Biochemist: The target is a cyanobacterial ester cyclase: MNPEDSKSILARLFDEVLTQDNQDLIDELYDESYEFIVPKLAGMTTNVVQGRENFKKRVTAFRNSFPDVVYSIDSFVSNGEIVATSFTFSGTHTNEFAGFPASNRRVDVTGIHFAQLQNGKIVKTWAGFTNIAEVLAA

The starting design is a 63-residue minibinder: MKLSKEDREELIEFAELLLDYFPDDEEVVKMIMAYVGGYVDVDEEDVEDVVEEAREIWEKRKR

Predicted complex (target, then binder):
Amino acid sequence: MNPEDSKSILARLFDEVLTQDNQDLIDELYDESYEFIVPKLAGMTTNVVQGRENFKKRVTAFRNSFPDVVYSIDSFVSNGEIVATSFTFSGTHTNEFAGFPASNRRVDVTGIHFAQLQNGKIVKTWAGFTNIAEVLAA
Amino acid sequence: MKLSKEDREELIEFAELLLDYFPDDEEVVKMIMAYVGGYVDVDEEDVEDVVEEAREIWEKRKR
Repeated sequence: MNPEDSKSILARLFDEVLTQDNQDLIDELYDESYEFIVPKLAGMTTNVVQGRENFKKRVTAFRNSFPDVVYSIDSFVSNGEIVATSFTFSGTHTNEFAGFPASNRRVDVTGIHFAQLQNGKIVKTWAGFTNIAEVLAA
Repeated sequence: MKLSKEDREELIEFAELLLDYFPDDEEVVKMIMAYVGGYVDVDEEDVEDVVEEAREIWEKRKR
């Protein structure tokens, strides 16, 4: 896949799936056995969401915590197989998330998202939030 | 806080993966800084050391 086509897939992910909550597109954009991976650090024992259907549950849970979330893409780097996306999400933190009780503040959280593409579908991602502890701590 | 031995080993493995796709070591350093910044307290020098070690392992595999 050329780099521009891979970036277009990721732009649809951030805009249509994550910002607009169009979860029907998850079946189109993602492989059935998709894995969502967060950093395995600081003694974490579970850092993988296994399967496309379980990923839909994670998207729903995130939306419950940030119902007005908007993702913006700051930059892309792609070789056609892996796309690294620097992003910012903005939203109101209205429910507990990642152990942080609801702050009811509007927040901007930055992060990086690596998507691995195979046969035109997303098969695996690694994603981390750069400043989430700082932003969500009251 | 400095990286634990286990955290460092995990990041070396991830850096090896990224080096297959992104050949600029300075870019990989920035990617890893962005990836872990919300989870562990690291400085750029620690991540530079991680990427340097990952590059050495990666180079040996290519031989």

How does it sit?

Structural biologist: Two helices and their following loops cover a largely hydrophobic stretch of target strands, including Ile82, Ile112, Phe114 and Trp126, and reach the target loops around Leu41, Asn79 and Thr130. All structures and binding effects here are computed and untested by experiment.

Biochemist: Each trial mutates the template, our best binder so far. Asp7 touches target Leu41, and Met31 touches target Val77, Ile112 and Phe114. Does D7T/M31W bind better or worse?

Structural biologist: Better, by prediction, so it becomes the template. Thr7 hydrogen-bonds to the target's Lys40 backbone, while Trp31 meets target Ala84, Thr85 and Ile112. The large ring may fill that surface better, though either mutation could be responsible.

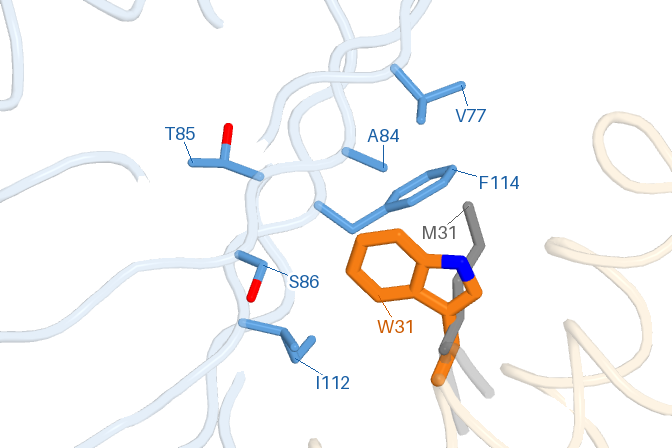
M31W near target Ala84, Thr85 and Ile112, with the old side chain gray, the new orange and target residues blue. Throughout, dashed lines are the polar contacts of just the one model drawn; the description keeps to bonds found in a majority of the models.

Biochemist: Glu10 touches target Lys40 and hydrogen-bonds to its backbone. Does E10H improve or worsen binding?

Structural biologist: It improves predicted binding and carries forward. His10 keeps those contacts, adds a bond to the target's Val38 backbone and rests against target Pro39 and Trp126. A polar ring probably helps by combining hydrogen bonding with packing.

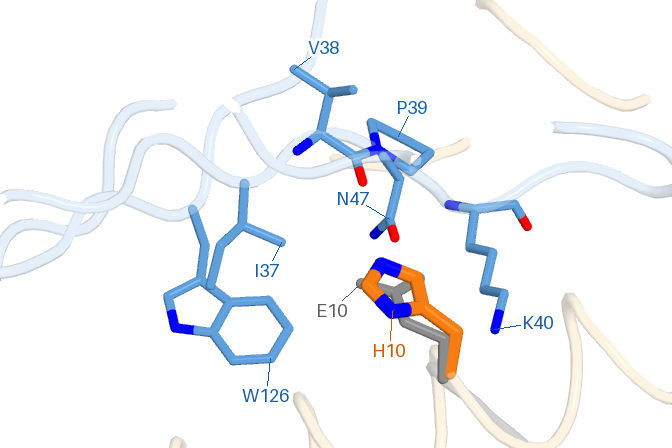
E10H near target Val38, Pro39, Lys40 and Trp126.

Biochemist: Tyr35 bonds to the target's Val38 backbone and contacts its Pro39, Ile112 and Trp126 through Gly128. Tyr39 touches target Pro39, Leu41 and Gly128 and bonds to the Phe129 backbone. What happens with Y35L/Y39I?

Structural biologist: Predicted binding gets much weaker, with no reliable placement. Both aromatic rings and hydroxyls disappear, and either tyrosine could matter.

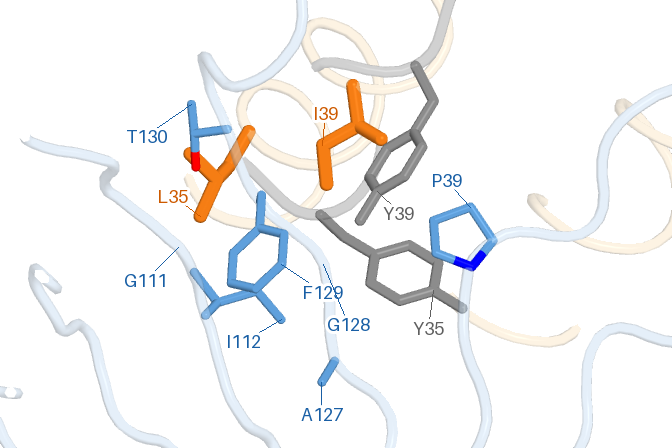
Y35L/Y39I overlaid on the template's pose, near target Pro39, Ile112 and Phe129.

Biochemist: Glu13 lies against target Trp126, and Gly37 grazes target Phe129 and Thr130. Could E13T/G37A boost affinity?

Structural biologist: No, it likely reduces it sharply, and the pose becomes uncertain. Such modest contacts don't explain that.

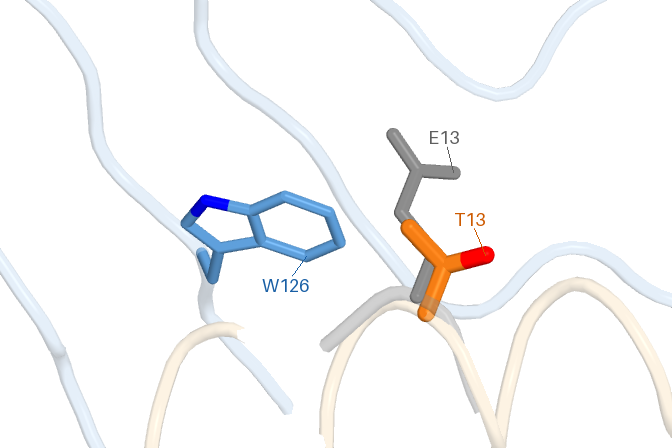
E13T overlaid on the template's pose, beside target Trp126.

Biochemist: His10 bonds to the target's Val38 and Lys40, and Gly38 to its Phe129, Thr130 and Ala133, all via target backbone. Does H10F/G38D weaken or strengthen binding?

Structural biologist: It weakens predicted binding greatly, leaving no dependable pose. Phenylalanine's ring cannot hydrogen-bond as histidine's does, and aspartate may crowd a close backbone approach.

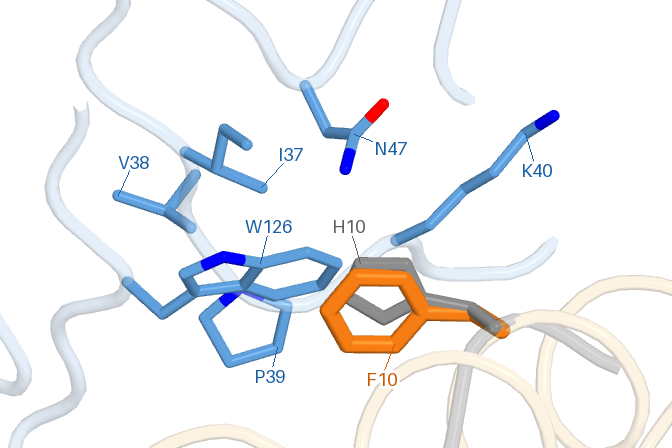
H10F overlaid on the template's pose, near target Val38, Lys40 and Trp126.

Biochemist: Tyr21 touches target Asn79, Ile82 and Phe114. Is Y21V favourable?

Structural biologist: It's predicted to be neutral, so the template stays. Val21 keeps target Ile82 and Phe114 and trades Asn79 for Val77, suggesting the ring is dispensable.

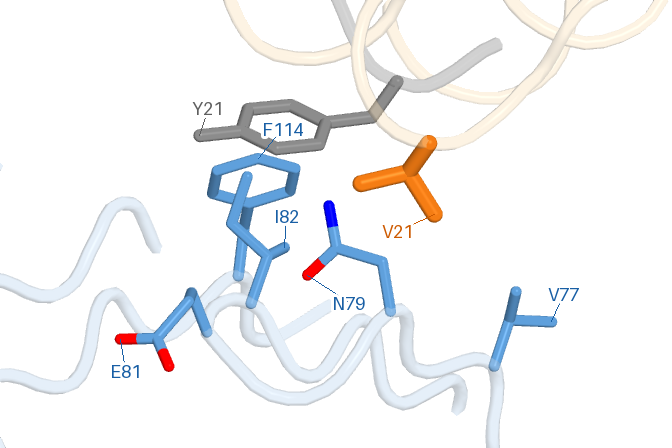
Y21V near target Val77, Asn79, Ile82 and Phe114.

Biochemist: Take Tyr21 again, plus Phe14, on target Ile112, Phe114 and Trp126, and Gly37, skimming target Phe129 and Thr130. Is F14L/Y21N/G37S better or worse?

Structural biologist: Better in the prediction, and all three enter the template. Asn21 hydrogen-bonds to target Asn79 through both side chain and backbone, Leu14 retains target Phe114 and Trp126, and Ser37 only brushes target Thr130. Binder Leu17 and Phe22 now reach target Ile82, although His10 loses its Lys40 bond. Pairing the amides plausibly helps, but no mutation is isolated.

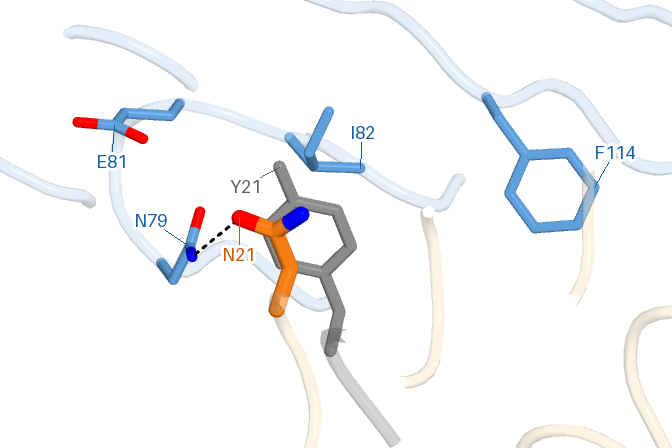
Y21N near target Asn79, Glu81 and Ile82.

Biochemist: Tyr35 still bonds to the target's Val38 backbone amid Pro39, Ile112, Phe114 and Trp126. Does Y35F improve or worsen things?

Structural biologist: It greatly worsens predicted binding, and no convincing complex emerges. Only the hydroxyl is removed, which suggests its hydrogen bond anchors the ring.

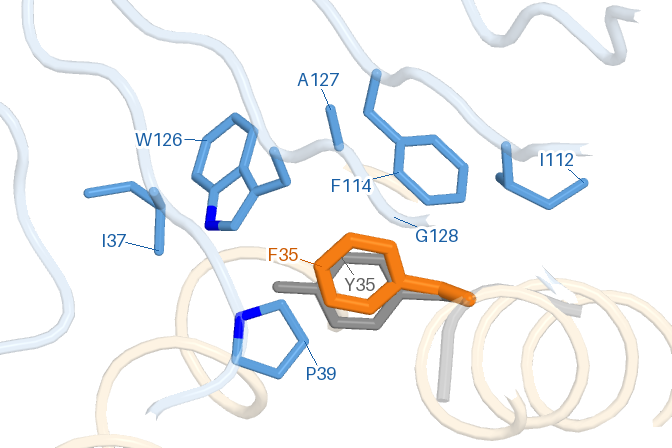
Y35F near target Pro39, Ile112 and Trp126.

Biochemist: Ala34 touches target Ile112 and bonds through its backbone to target Thr130, while Val36 just reaches target Pro39. What happens with A34L/V36L?

Structural biologist: Predicted binding falls steeply. The leucines touch target Ile112 and Pro39 respectively, but the Thr130 bond goes, as does binder Thr7's bond to target Lys40, and His10 changes partners. Added bulk may displace the binder.

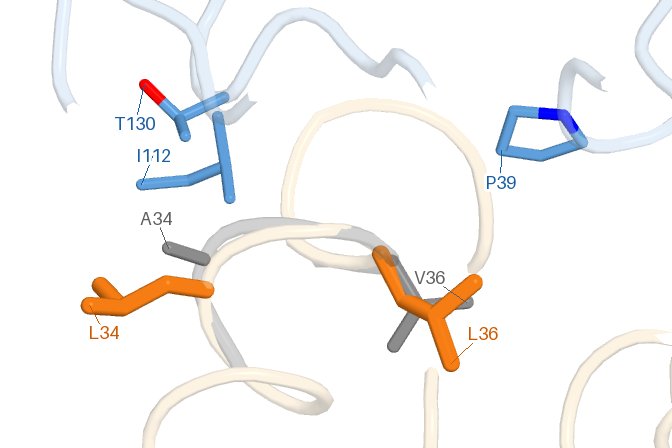
A34L/V36L near target Pro39, Ile112 and Thr130.

Biochemist: Tyr35 holds the target's Val38 backbone, and Gly38 pairs backbones with target Thr130. Could Y35R/G38L boost affinity?

Structural biologist: No, a large loss is predicted, without a trustworthy pose. Arginine brings charge into hydrophobic surroundings, and leucine may obstruct the pairing.

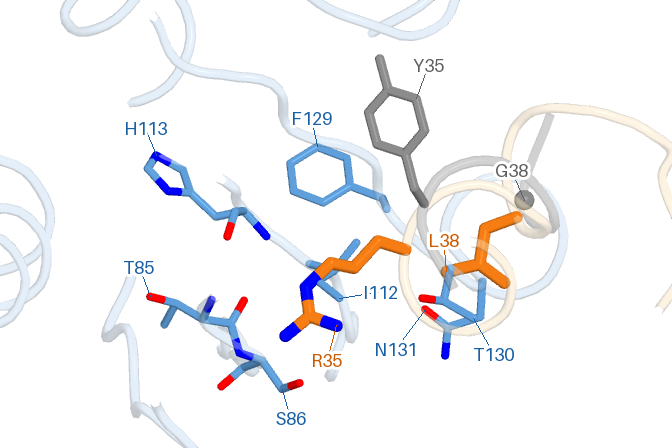
Y35R/G38L overlaid on the template's pose, near target Ile112, Phe129 and Thr130.

Biochemist: Trp31 spans target Val77, Ala84, Ile112 and Phe114. Does W31I weaken or strengthen binding?

Structural biologist: It weakens modelled binding severely. Ile31 reaches only target Phe114, and binder Asn21 and Phe22 lose contacts too. Hydrophobicity alone seems insufficient without tryptophan's breadth.

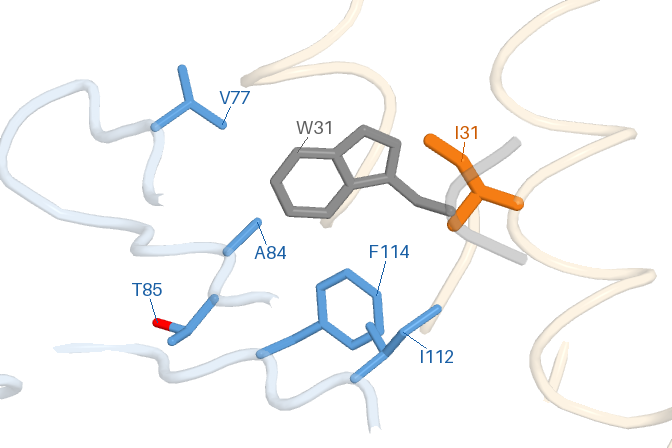
W31I near target Val77, Ala84, Ile112 and Phe114.

Biochemist: Leu17 touches target Ile82 and Trp126, Phe22 touches target Val77, Ser78 and Ile82, and Gly38 bonds to target Thr130. Is L17E/F22Y/G38F favourable?

Structural biologist: It's predicted to be highly unfavourable, with the placement unresolved. Charge against hydrophobic residues, an extra hydroxyl or bulk replacing glycine could each contribute.

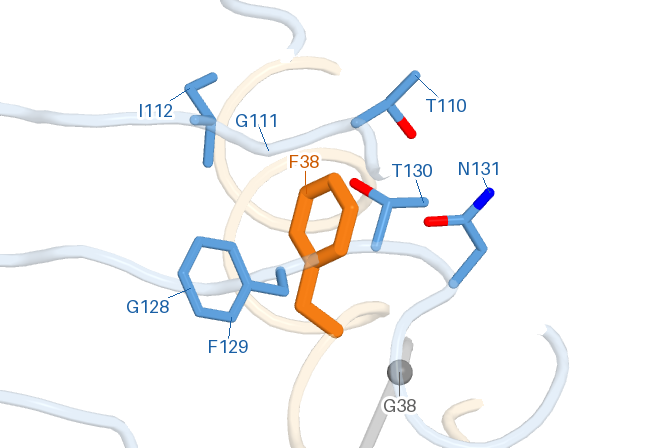
G38F overlaid on the template's pose, near target Phe129, Thr130 and Asn131.

Biochemist: Asn21 bonds to target Asn79, and Trp31 covers the patch around target Ala84. Is N21F/W31M better or worse?

Structural biologist: Far worse, by prediction. Phe21 touches target Asn79 and Ile82 without hydrogen bonding, Met31 reaches only target Phe114, and binder Ala34 and Tyr35 lose their bonds. The shrunken contact at position 31 echoes W31I, but both mutations remain suspects.

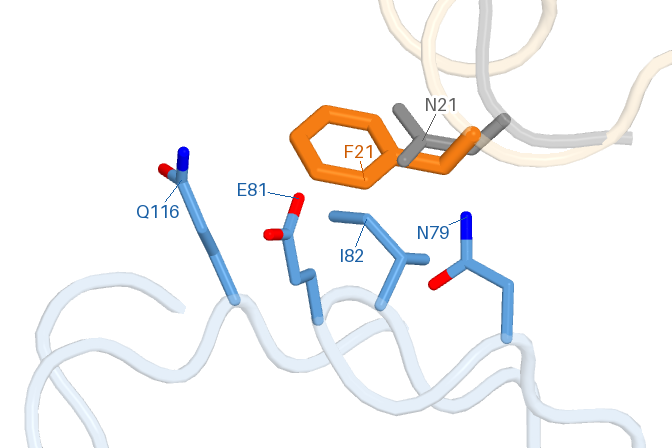
N21F near target Asn79, Glu81 and Ile82.

Biochemist: Leu14 sits on target Phe114 and Trp126, while Val36 and Ser37 skim target Pro39 and Thr130 respectively. Does L14F/V36L/S37Q improve or worsen binding?

Structural biologist: It worsens predicted binding greatly. Phe14 keeps the same partners, Leu36 still only skims, and Gln37 leans on target Thr130, whose bond with binder Ala34 disappears. Earlier templates accommodate Phe14, so crowding at 36 or 37 is plausible, though unproven.

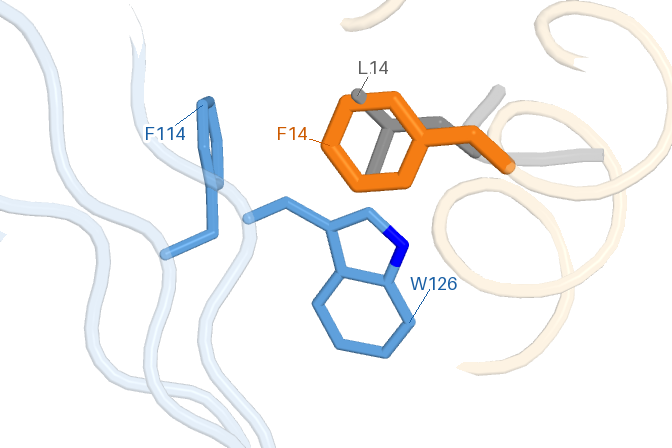
L14F beside target Phe114 and Trp126.

Biochemist: Phe22 rests on target Val77, Ser78 and Ile82, while Tyr35 and Tyr39 flank target Pro39 and bond to target backbone. What happens with F22Y/Y35G/Y39M?

Structural biologist: Predicted binding gets far weaker, with no credible arrangement. Removing Tyr35's whole side chain could suffice, obscuring the other mutations' effects.

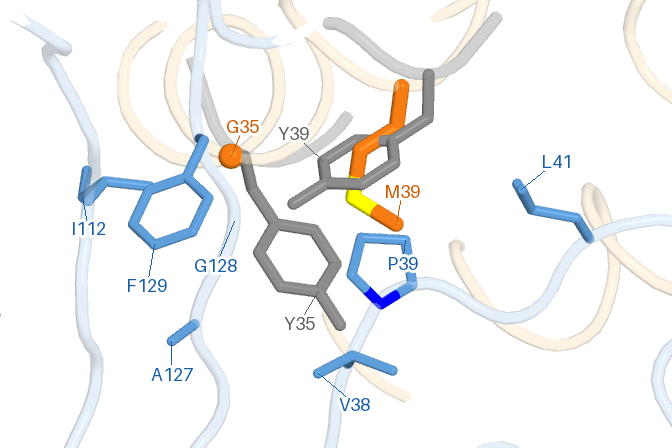
Y39M and Y35G overlaid on the template's pose, near target Pro39, Leu41 and Phe129.

Biochemist: Tyr35 combines ring packing near target Trp126 with its bond to target Val38. Could Y35H boost affinity?

Structural biologist: No, it likely reduces it drastically, and the pose is uncertain. Histidine is aromatic and can donate a hydrogen bond, but probably lacks tyrosine's reach.

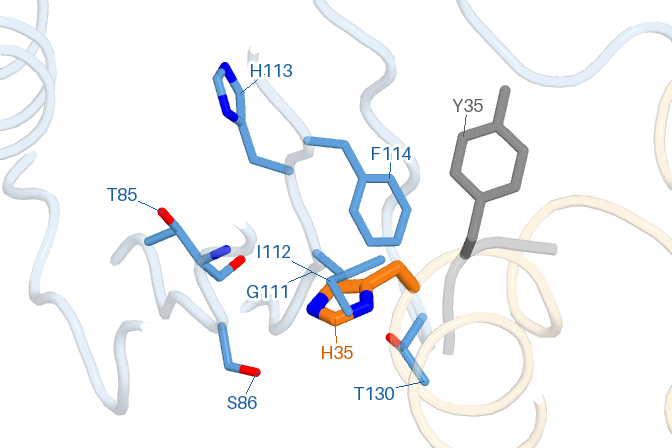
Y35H overlaid on the template's pose, near target Ile112, Phe114 and Thr130.

Biochemist: Which design comes out best?

Structural biologist: D7T/E10H/F14L/Y21N/M31W/G37S, with a confidently modelled interface and far better predicted binding than the start: MKLSKETREHLIELAELLLDNFPDDEEVVKWIMAYVSGYVDVDEEDVEDVVEEAREIWEKRKR

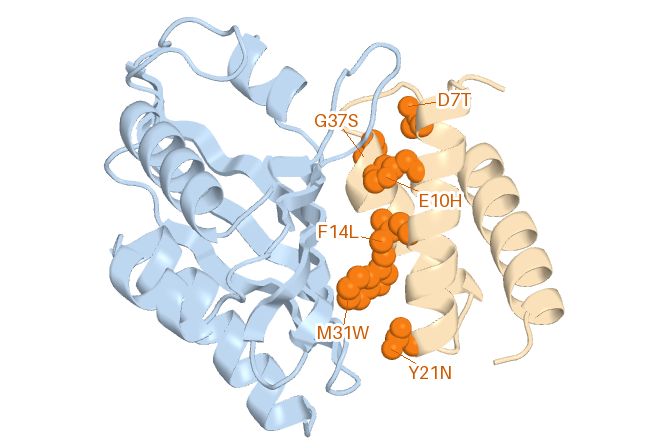
The final complex, with the target pale blue, the binder pale orange and side chains differing from the start as orange spheres.

Biochemist: What does this target want from a binder?

Structural biologist: The predictions favour hydrophobic coverage of its strands, edged by hydrogen bonds. Single mutations make the clearest case for three binder residues: Tyr35, with its ring and hydroxyl; Trp31, spanning target Val77 to Phe114; and His10, against target Pro39 and Lys40.

With less direct evidence, they favour leucines at binder positions 14, 17 and 18 and Phe22 over the target's hydrophobic face, and Tyr39 beside target Phe129. Small polar Thr7 and Asn21 suit the target's Lys40 backbone and Asn79, although position 21 looks tolerant.

They argue against replacing Tyr35 or shrinking Trp31. Bulk at binder positions 34 and 36 to 38 also looks risky, possibly because Ala34 and Gly38 must bring their backbones close to target Thr130, but that inference rests on combined mutations.